# Mutational analysis of a minibinder against lincosamide nucleotidyltransferase

The target was lincosamide nucleotidyltransferase A/C/D/E.

Target sequence: MTGDEVVRLLATLADDGIRVWVAGGWAVDALVGRTTRPHGDLDVAVDAAQLPQSLDLLRRAGFAVTVDWSPARLELRHADGRCLDVHPVEFAADGGGVQRGHEGPDFDYAPDGFTSGTIAGASVPCLSARQQLAFRRGYPPRPVDEHDVALLRPLAASAG

Starting binder sequence: MLTEEEILRRFLRRHGRPDVELELVDRTENRVLFYDDRGNFYGLKREEGRKRFRVYLAFPRFD

A model of the two together, with the target as the first chain:
Amino acid sequence: MTGDEVVRLLATLADDGIRVWVAGGWAVDALVGRTTRPHGDLDVAVDAAQLPQSLDLLRRAGFAVTVDWSPARLELRHADGRCLDVHPVEFAADGGGVQRGHEGPDFDYAPDGFTSGTIAGASVPCLSARQQLAFRRGYPPRPVDEHDVALLRPLAASAG
Amino acid sequence: MLTEEEILRRFLRRHGRPDVELELVDRTENRVLFYDDRGNFYGLKREEGRKRFRVYLAFPRFD
Repeated sequence: MTGDEVVRLLATLADDGIRVWVAGGWAVDALVGRTTRPHGDLDVAVDAAQLPQSLDLLRRAGFAVTVDWSPARLELRHADGRCLDVHPVEFAADGGGVQRGHEGPDFDYAPDGFTSGTIAGASVPCLSARQQLAFRRGYPPRPVDEHDVALLRPLAASAG
Repeated sequence: MLTEEEILRRFLRRHGRPDVELELVDRTENRVLFYDDRGNFYGLKREEGRKRFRVYLAFPRFD
């Protein structure tokens, strides 16, 4: 998936009123403001209350659910090879939220876990540097994690 | 008696993922952690009072 394709997909969801944020490796790029490594999939967080609407829209856009890890995550694939992971988040009144785990722990989103970044010259909603760092803890880091953490750490410190 | 990997492969087959490649990445007294070729982390944990391991998604997975 290219940066232009990411922006168009986010616009399609947002134009239908879906609250959506870039996550994963694309969210690192969004905060850095440039492509920092190859990305295989697009990860997005969506409002869990809008999950049925989101899936209907994605299906009409040519994406099919290929793996269902409900309630935690859905993996979708387009016939052209594009891959998308949808992470439903149940939001709380303070602006934070919970992604319900599949047979295991839930995943917490802080109220300051959501911000904006830049992909392909367009402003996009994305996870904050602090939130992204939080999600890369608790396991032995992979090389891709070391790459992303090195970029995220200074950004989290600057945001204060 | 099934190994942790065999338990995980049965779980993945039931969830439509029979063909993933798995790598053992962490083993402690209370948890075994596998990584697949799509970036998923799977945990196997034996809860007190249960006979079988529980397979769970350990992390949100971001590529």

All structures and binding effects were predicted computationally, not measured.

## 1. Binder positions 35 and 59

The first variant combined Y to W at position 35 with F to A at position 59. Y35 had hydrogen-bonded to target R142, and loop residue F59 had rested against target G138 and Y139. Given these mutations, the variant was expected to bind about as well as the starting sequence, which remained the working design. W35 contacted target P141 and R142, while A59 retained only Y139. A gain and a loss may have cancelled.

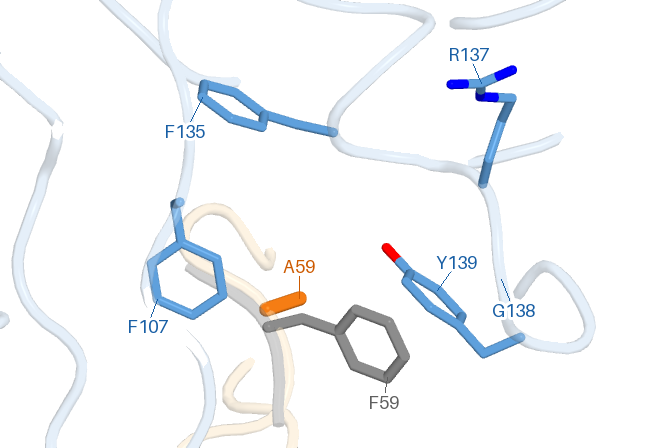
F to A at position 59 near target G138 and Y139, with the old side chain gray, the new one orange and target residues blue. In every panel, a dashed line is a polar contact in that particular model; a bond that most other predictions lack is treated as absent in the text.

## 2. Binder positions 41 and 60

F to Q at position 41 replaced a strand residue touching target Y139 and R142, and P to S at position 60 replaced a loop residue touching target F107 and F135. This variant was predicted to be the weaker binder. It could not be placed reliably, but polar side chains probably suited these largely aromatic surfaces poorly.

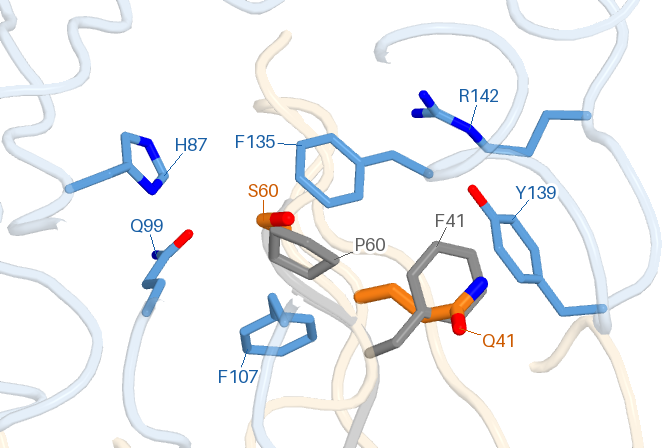
P to S at position 60 and F to Q at position 41, with target F107, F135, Y139 and R142.

## 3. Binder positions 38 and 61

The loop mutations were R to K at position 38 and R to G at position 61. R38 had formed salt bridges with target D41 and E75, and R61 with target D41 and D85, but they lay near target R77 and R73, respectively. Following these changes, predicted binding was enhanced, and both entered the working design. K38 only grazed target D41, while the backbones of binder G61 and D63 hydrogen-bonded to target R73 and D43, respectively. Relief of charge repulsion may have outweighed the lost salt bridges.

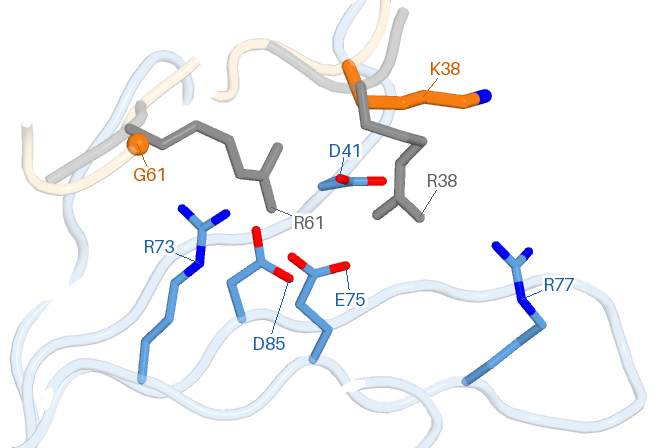
R to G at position 61 and R to K at position 38, with target D41, R73, E75, R77 and D85.

## 4. Binder positions 58 and 63

A to Y at position 58 accompanied D to F at position 63. A58 had brushed target P105 and F107, and the terminal D63 backbone had hydrogen-bonded to target R37 and D43. The variant was expected to fall short of the working design. Y58 reached target G138 and Y139, and F63 exchanged the R37 bond for one to target G25. The binder's tail may have accommodated the added bulk poorly.

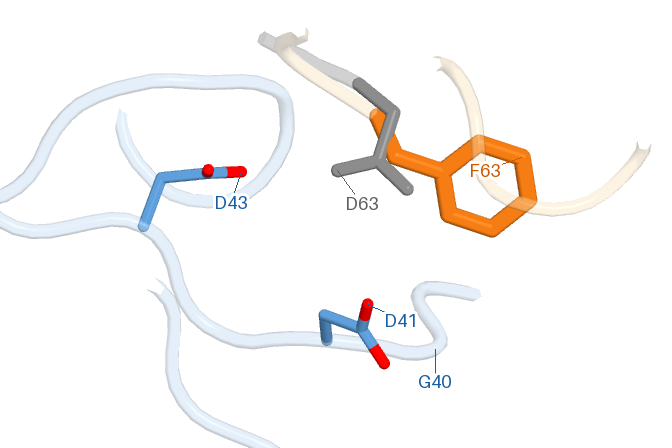
D to F at position 63, with target G40, D41 and D43.

## 5. Binder positions 56 and 60

Y to S at position 56 removed a ring lying along target E103, G104 and P105, while P to E at position 60 altered the contact with target F107 and F135. Built from the working design, the variant was modelled as the weaker binder. No dependable placement emerged; lost ring packing and a charge beside aromatic residues were plausible causes.

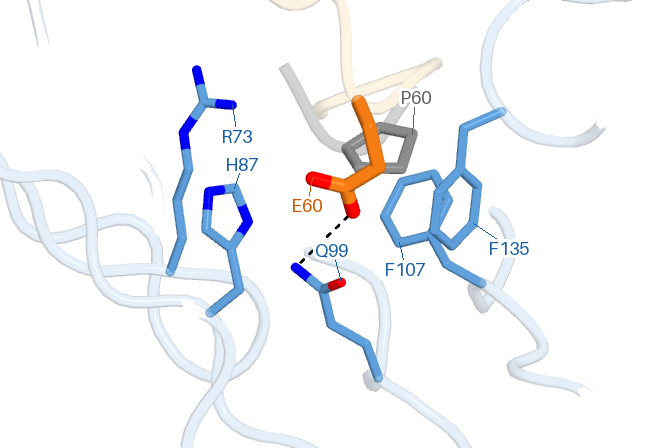
P to E at position 60, with target R73, F107 and F135.

## 6. Binder positions 17 and 25

R to V at position 17 was paired with V to F at position 25. Loop residue R17 had touched target V67 and formed a salt bridge with E75 near the like-charged R73; strand residue V25 had scarcely reached target P140. Computed binding was enhanced, and both mutations were kept. V17 preserved the V67 contact, and F25 lay against target Y139 and P140. Reduced repulsion, added nonpolar contact or both probably helped.

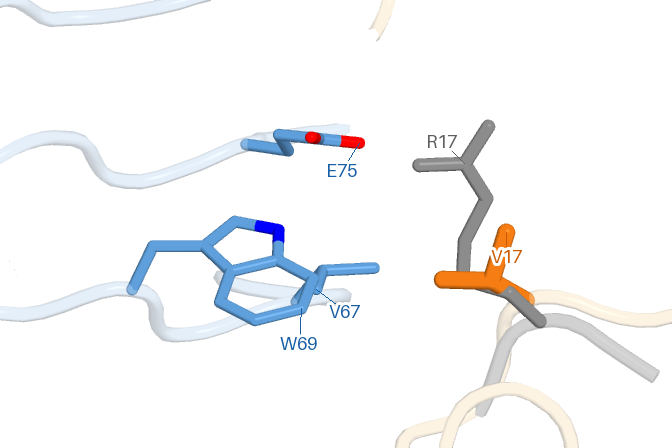
R to V at position 17, with target V67, W69 and E75.

## 7. Binder positions 35 and 54

The strand mutations were Y to W at position 35 and R to T at position 54. Y35 by then lacked a stable contact, and R54 had formed a salt bridge with target E103. Given this pair, the variant was expected to surpass the working design, and replaced it. W35 met target P140 and R142, while T54 still touched E103. The larger ring may have improved packing, although its contribution was not isolated.

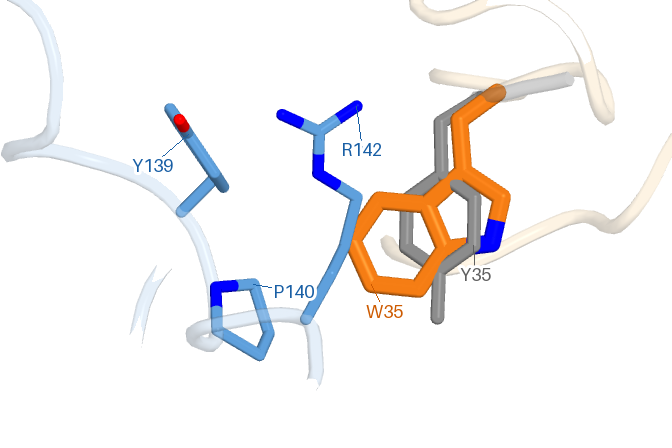
Y to W at position 35, with target Y139, P140 and R142.

## 8. Binder positions 11 and 63

F to S at position 11 removed a helix ring touching target W69. D to N at position 63 altered a residue whose backbone bonded to target G25, R37 and D43. This variant was the weaker binder in the prediction. S11 lost W69, and N63 traded R37 for a hydrogen bond to target R142. Either mutation could have been responsible.

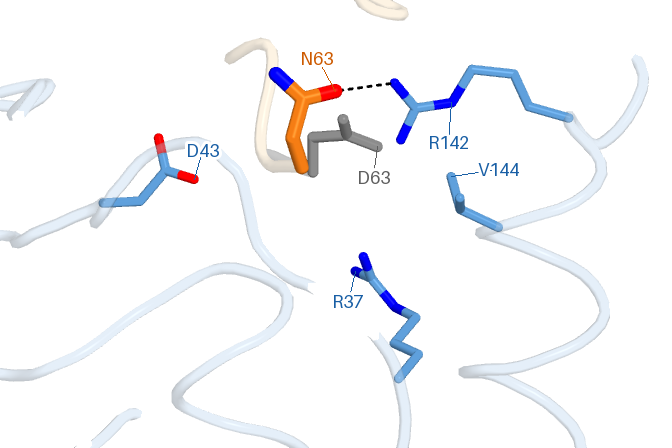
D to N at position 63, with target R37, D43 and R142.

## 9. Binder positions 11 and 15

F to S at position 11 was combined with H to N at position 15. Both helix residues had touched target W69, and H15 had hydrogen-bonded to the target D68 backbone. Following these mutations, predicted binding was reduced. S11 made no lasting contact, and N15 kept W69 but lost the D68 bond. Smaller polar residues may have supported this helix less well against the target.

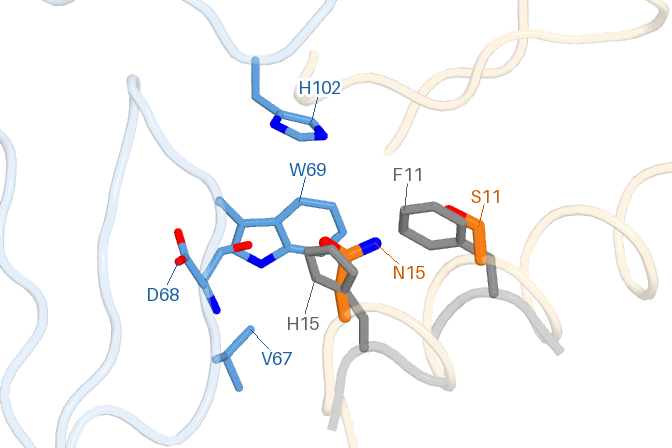
H to N at position 15 and F to S at position 11, with target D68 and W69.

## 10. Binder positions 57 and 61

The mutations were L to K at position 57 and G to L at position 61. Strand residue L57 had nestled against target W69, R73 and H102, whereas G61 had only skimmed target D43 and R73. The variant was expected to fall far short of the working design. Its placement was uncertain, but a positive charge near R73 or lost glycine flexibility could have been costly.

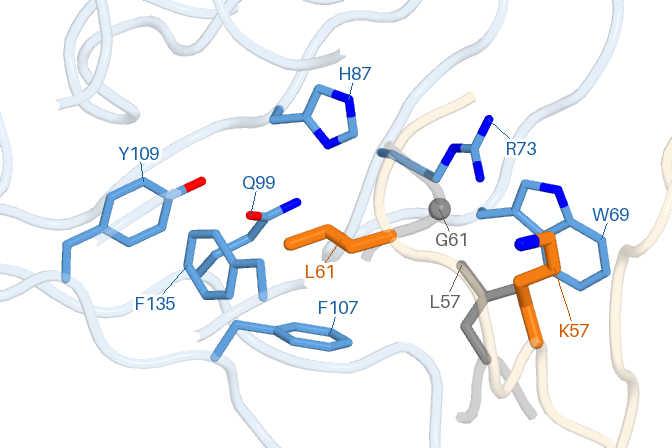
L to K at position 57 and G to L at position 61, with target W69, R73 and F107.

## 11. Binder positions 17 and 59

V to I at position 17 changed the residue touching target V67, and F to M at position 59 removed the ring against target G138 and Y139. The variant was predicted to be much the weaker binder. I17 added target W69, M59 exchanged G138 for target F135, and binder F41 lost target R142. Ring loss may have contributed, but the contacts did not explain so large an effect.

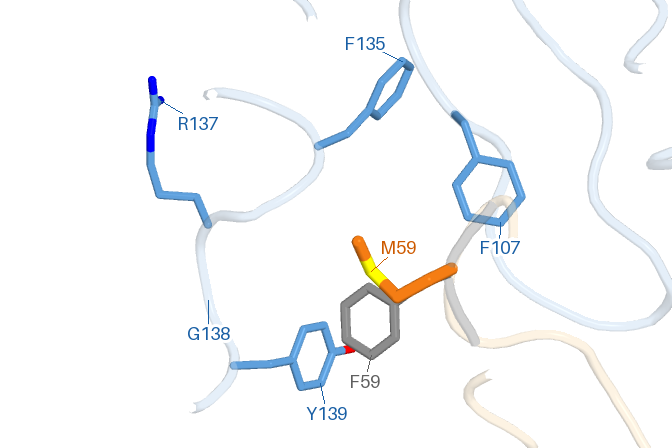
F to M at position 59, with target F135, G138 and Y139.

## 12. Binder positions 25 and 56

F to Y at position 25 accompanied Y to Q at position 56. F25 had contacted target Y139 and P140, and Y56 had covered target E103 through P105. Following these changes, modelled binding was greatly reduced. Both new residues hydrogen-bonded to the target backbone, but Y25 lost Y139, Q56 lost P105, and binder W35 lost P140. The added bonds apparently could not replace that packing.

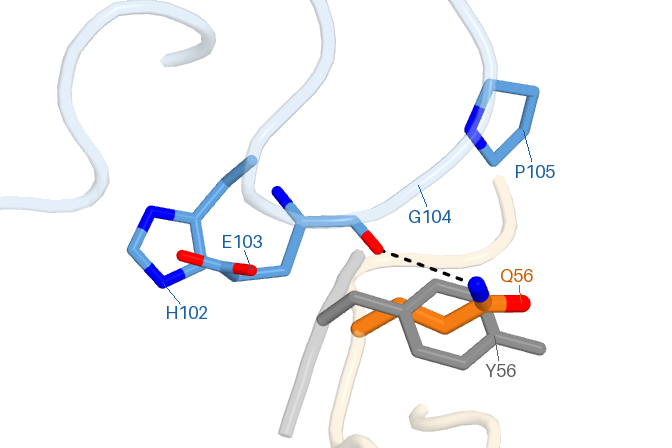
Y to Q at position 56, with target E103, G104 and P105.

## 13. Binder positions 12 and 59

L to E at position 12 affected a helix contact with target W69, and F to A at position 59 affected contacts with target G138 and Y139. Given both, the variant was expected to bind far less well than the working design. E12 disengaged, A59 kept only Y139, and binder V17, F25 and F41 lost contacts. Because A59 had been tolerated in variant 1, charge near W69 was the likelier cause, although the backgrounds differed.

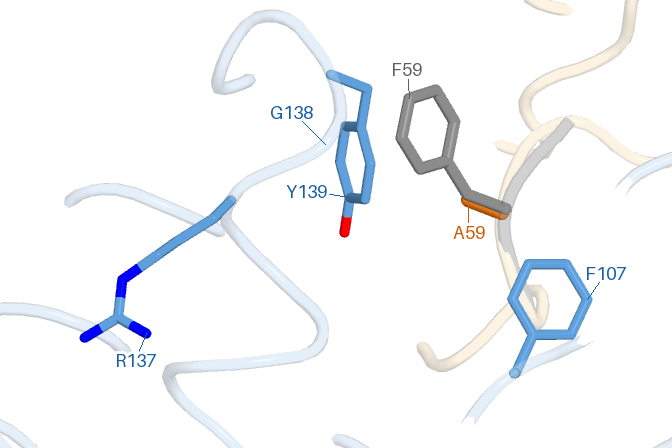
F to A at position 59, with target F107, G138 and Y139.

## 14. Binder positions 16 and 55

G to Q at position 16 was paired with V to N at position 55. Loop residue G16 had lightly touched target T66 and V67, and strand residue V55 had rested against target W69. This variant was computed to be by far the weaker binder. No reliable complex emerged; added polarity beside W69 or a strained loop may have been responsible.

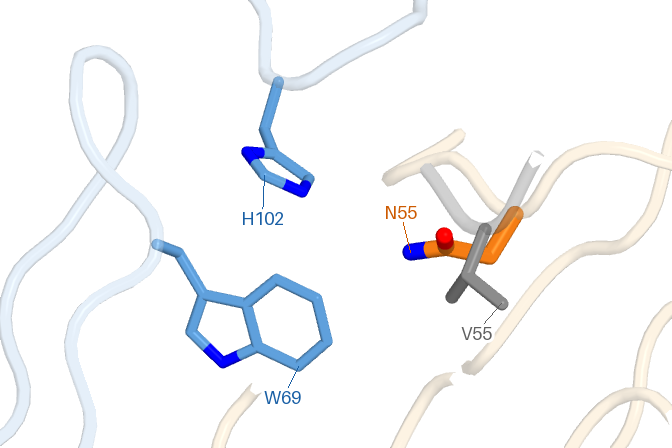
V to N at position 55, with target W69 and H102.

## 15. Binder positions 11 and 59

F to L at position 11 changed a contact with target W69, and F to Y at position 59 added a hydroxyl beside target G138 and Y139. Predicted binding was essentially unaltered, and the working design was retained. Y59 kept both contacts and hydrogen-bonded to the G138 backbone. L11 lost W69 while binder V17 gained it, as with S11, so that loss alone seemed insufficient to explain variants 8 and 9.

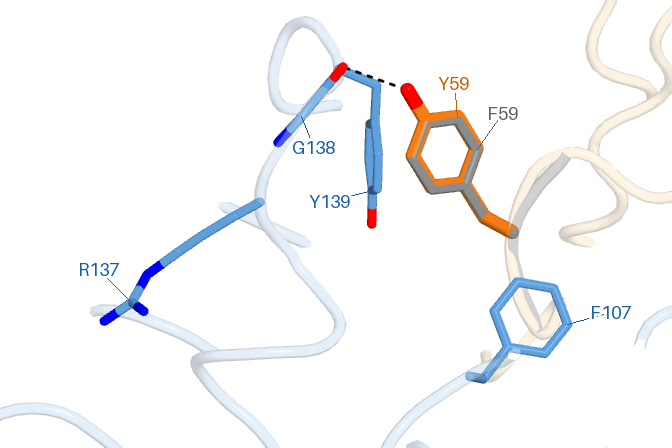
F to Y at position 59, with target R137, G138 and Y139.

## 16. Binder positions 57 and 61

L to Q at position 57 replaced the leucine against target W69, R73 and H102, and G to E at position 61 added a charge near target D43 and R73. The variant was expected to fall far below the working design in binding. Q57 kept its neighbours and E61 touched R73, but binder N40 and P60 lost their hydrogen bonds to R73. As in variant 10, polarity at 57 or a side chain at 61 probably disturbed this region.

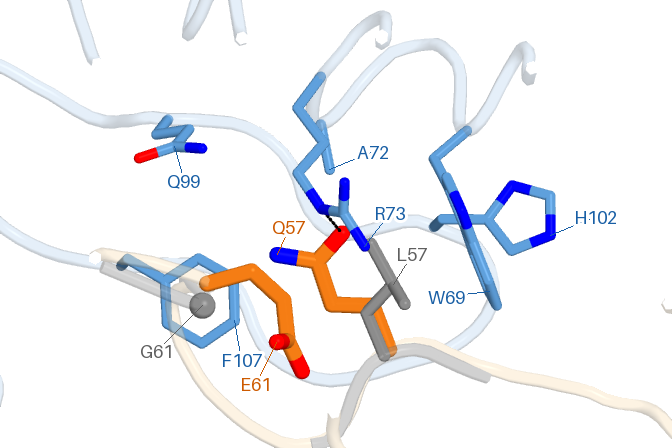
L to Q at position 57 and G to E at position 61, with target W69, R73 and H102.

## Final design and target preferences

Variant 7 was the best design and was predicted to bind far better than the start. It carried the new residues V17, F25, W35, K38, T54 and G61.

Final binder sequence: MLTEEEILRRFLRRHGVPDVELELFDRTENRVLFWDDKGNFYGLKREEGRKRFTVYLAFPGFD

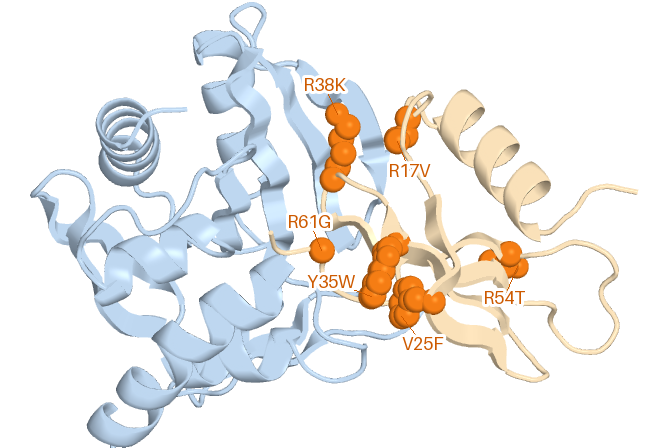
The final complex, with the target pale blue, the binder pale orange and side chains differing from the start as orange spheres.

Mutations were always paired, so individual preferences remained inferences. The predictions favored nonpolar binder residues at positions 11, 12, 55 and 57 around target W69, supported by binder H15 and V17. They favored aromatic rings at 25, 35, 41 and 59 along the target loop from G138 to R142, and at 56 against target E103 through P105. In the binder's tail, they favored P60 against target F107 and F135, glycine at 61 and the backbone bonds of D63; binder F62 also lay in the interface but was never varied.

The predictions disfavored polar replacements for nonpolar contacts, side chains at 61 and positive charge near target R73. Extra hydrogen bonds did not reliably compensate for lost packing, whereas salt bridges could be given up as predicted binding improved.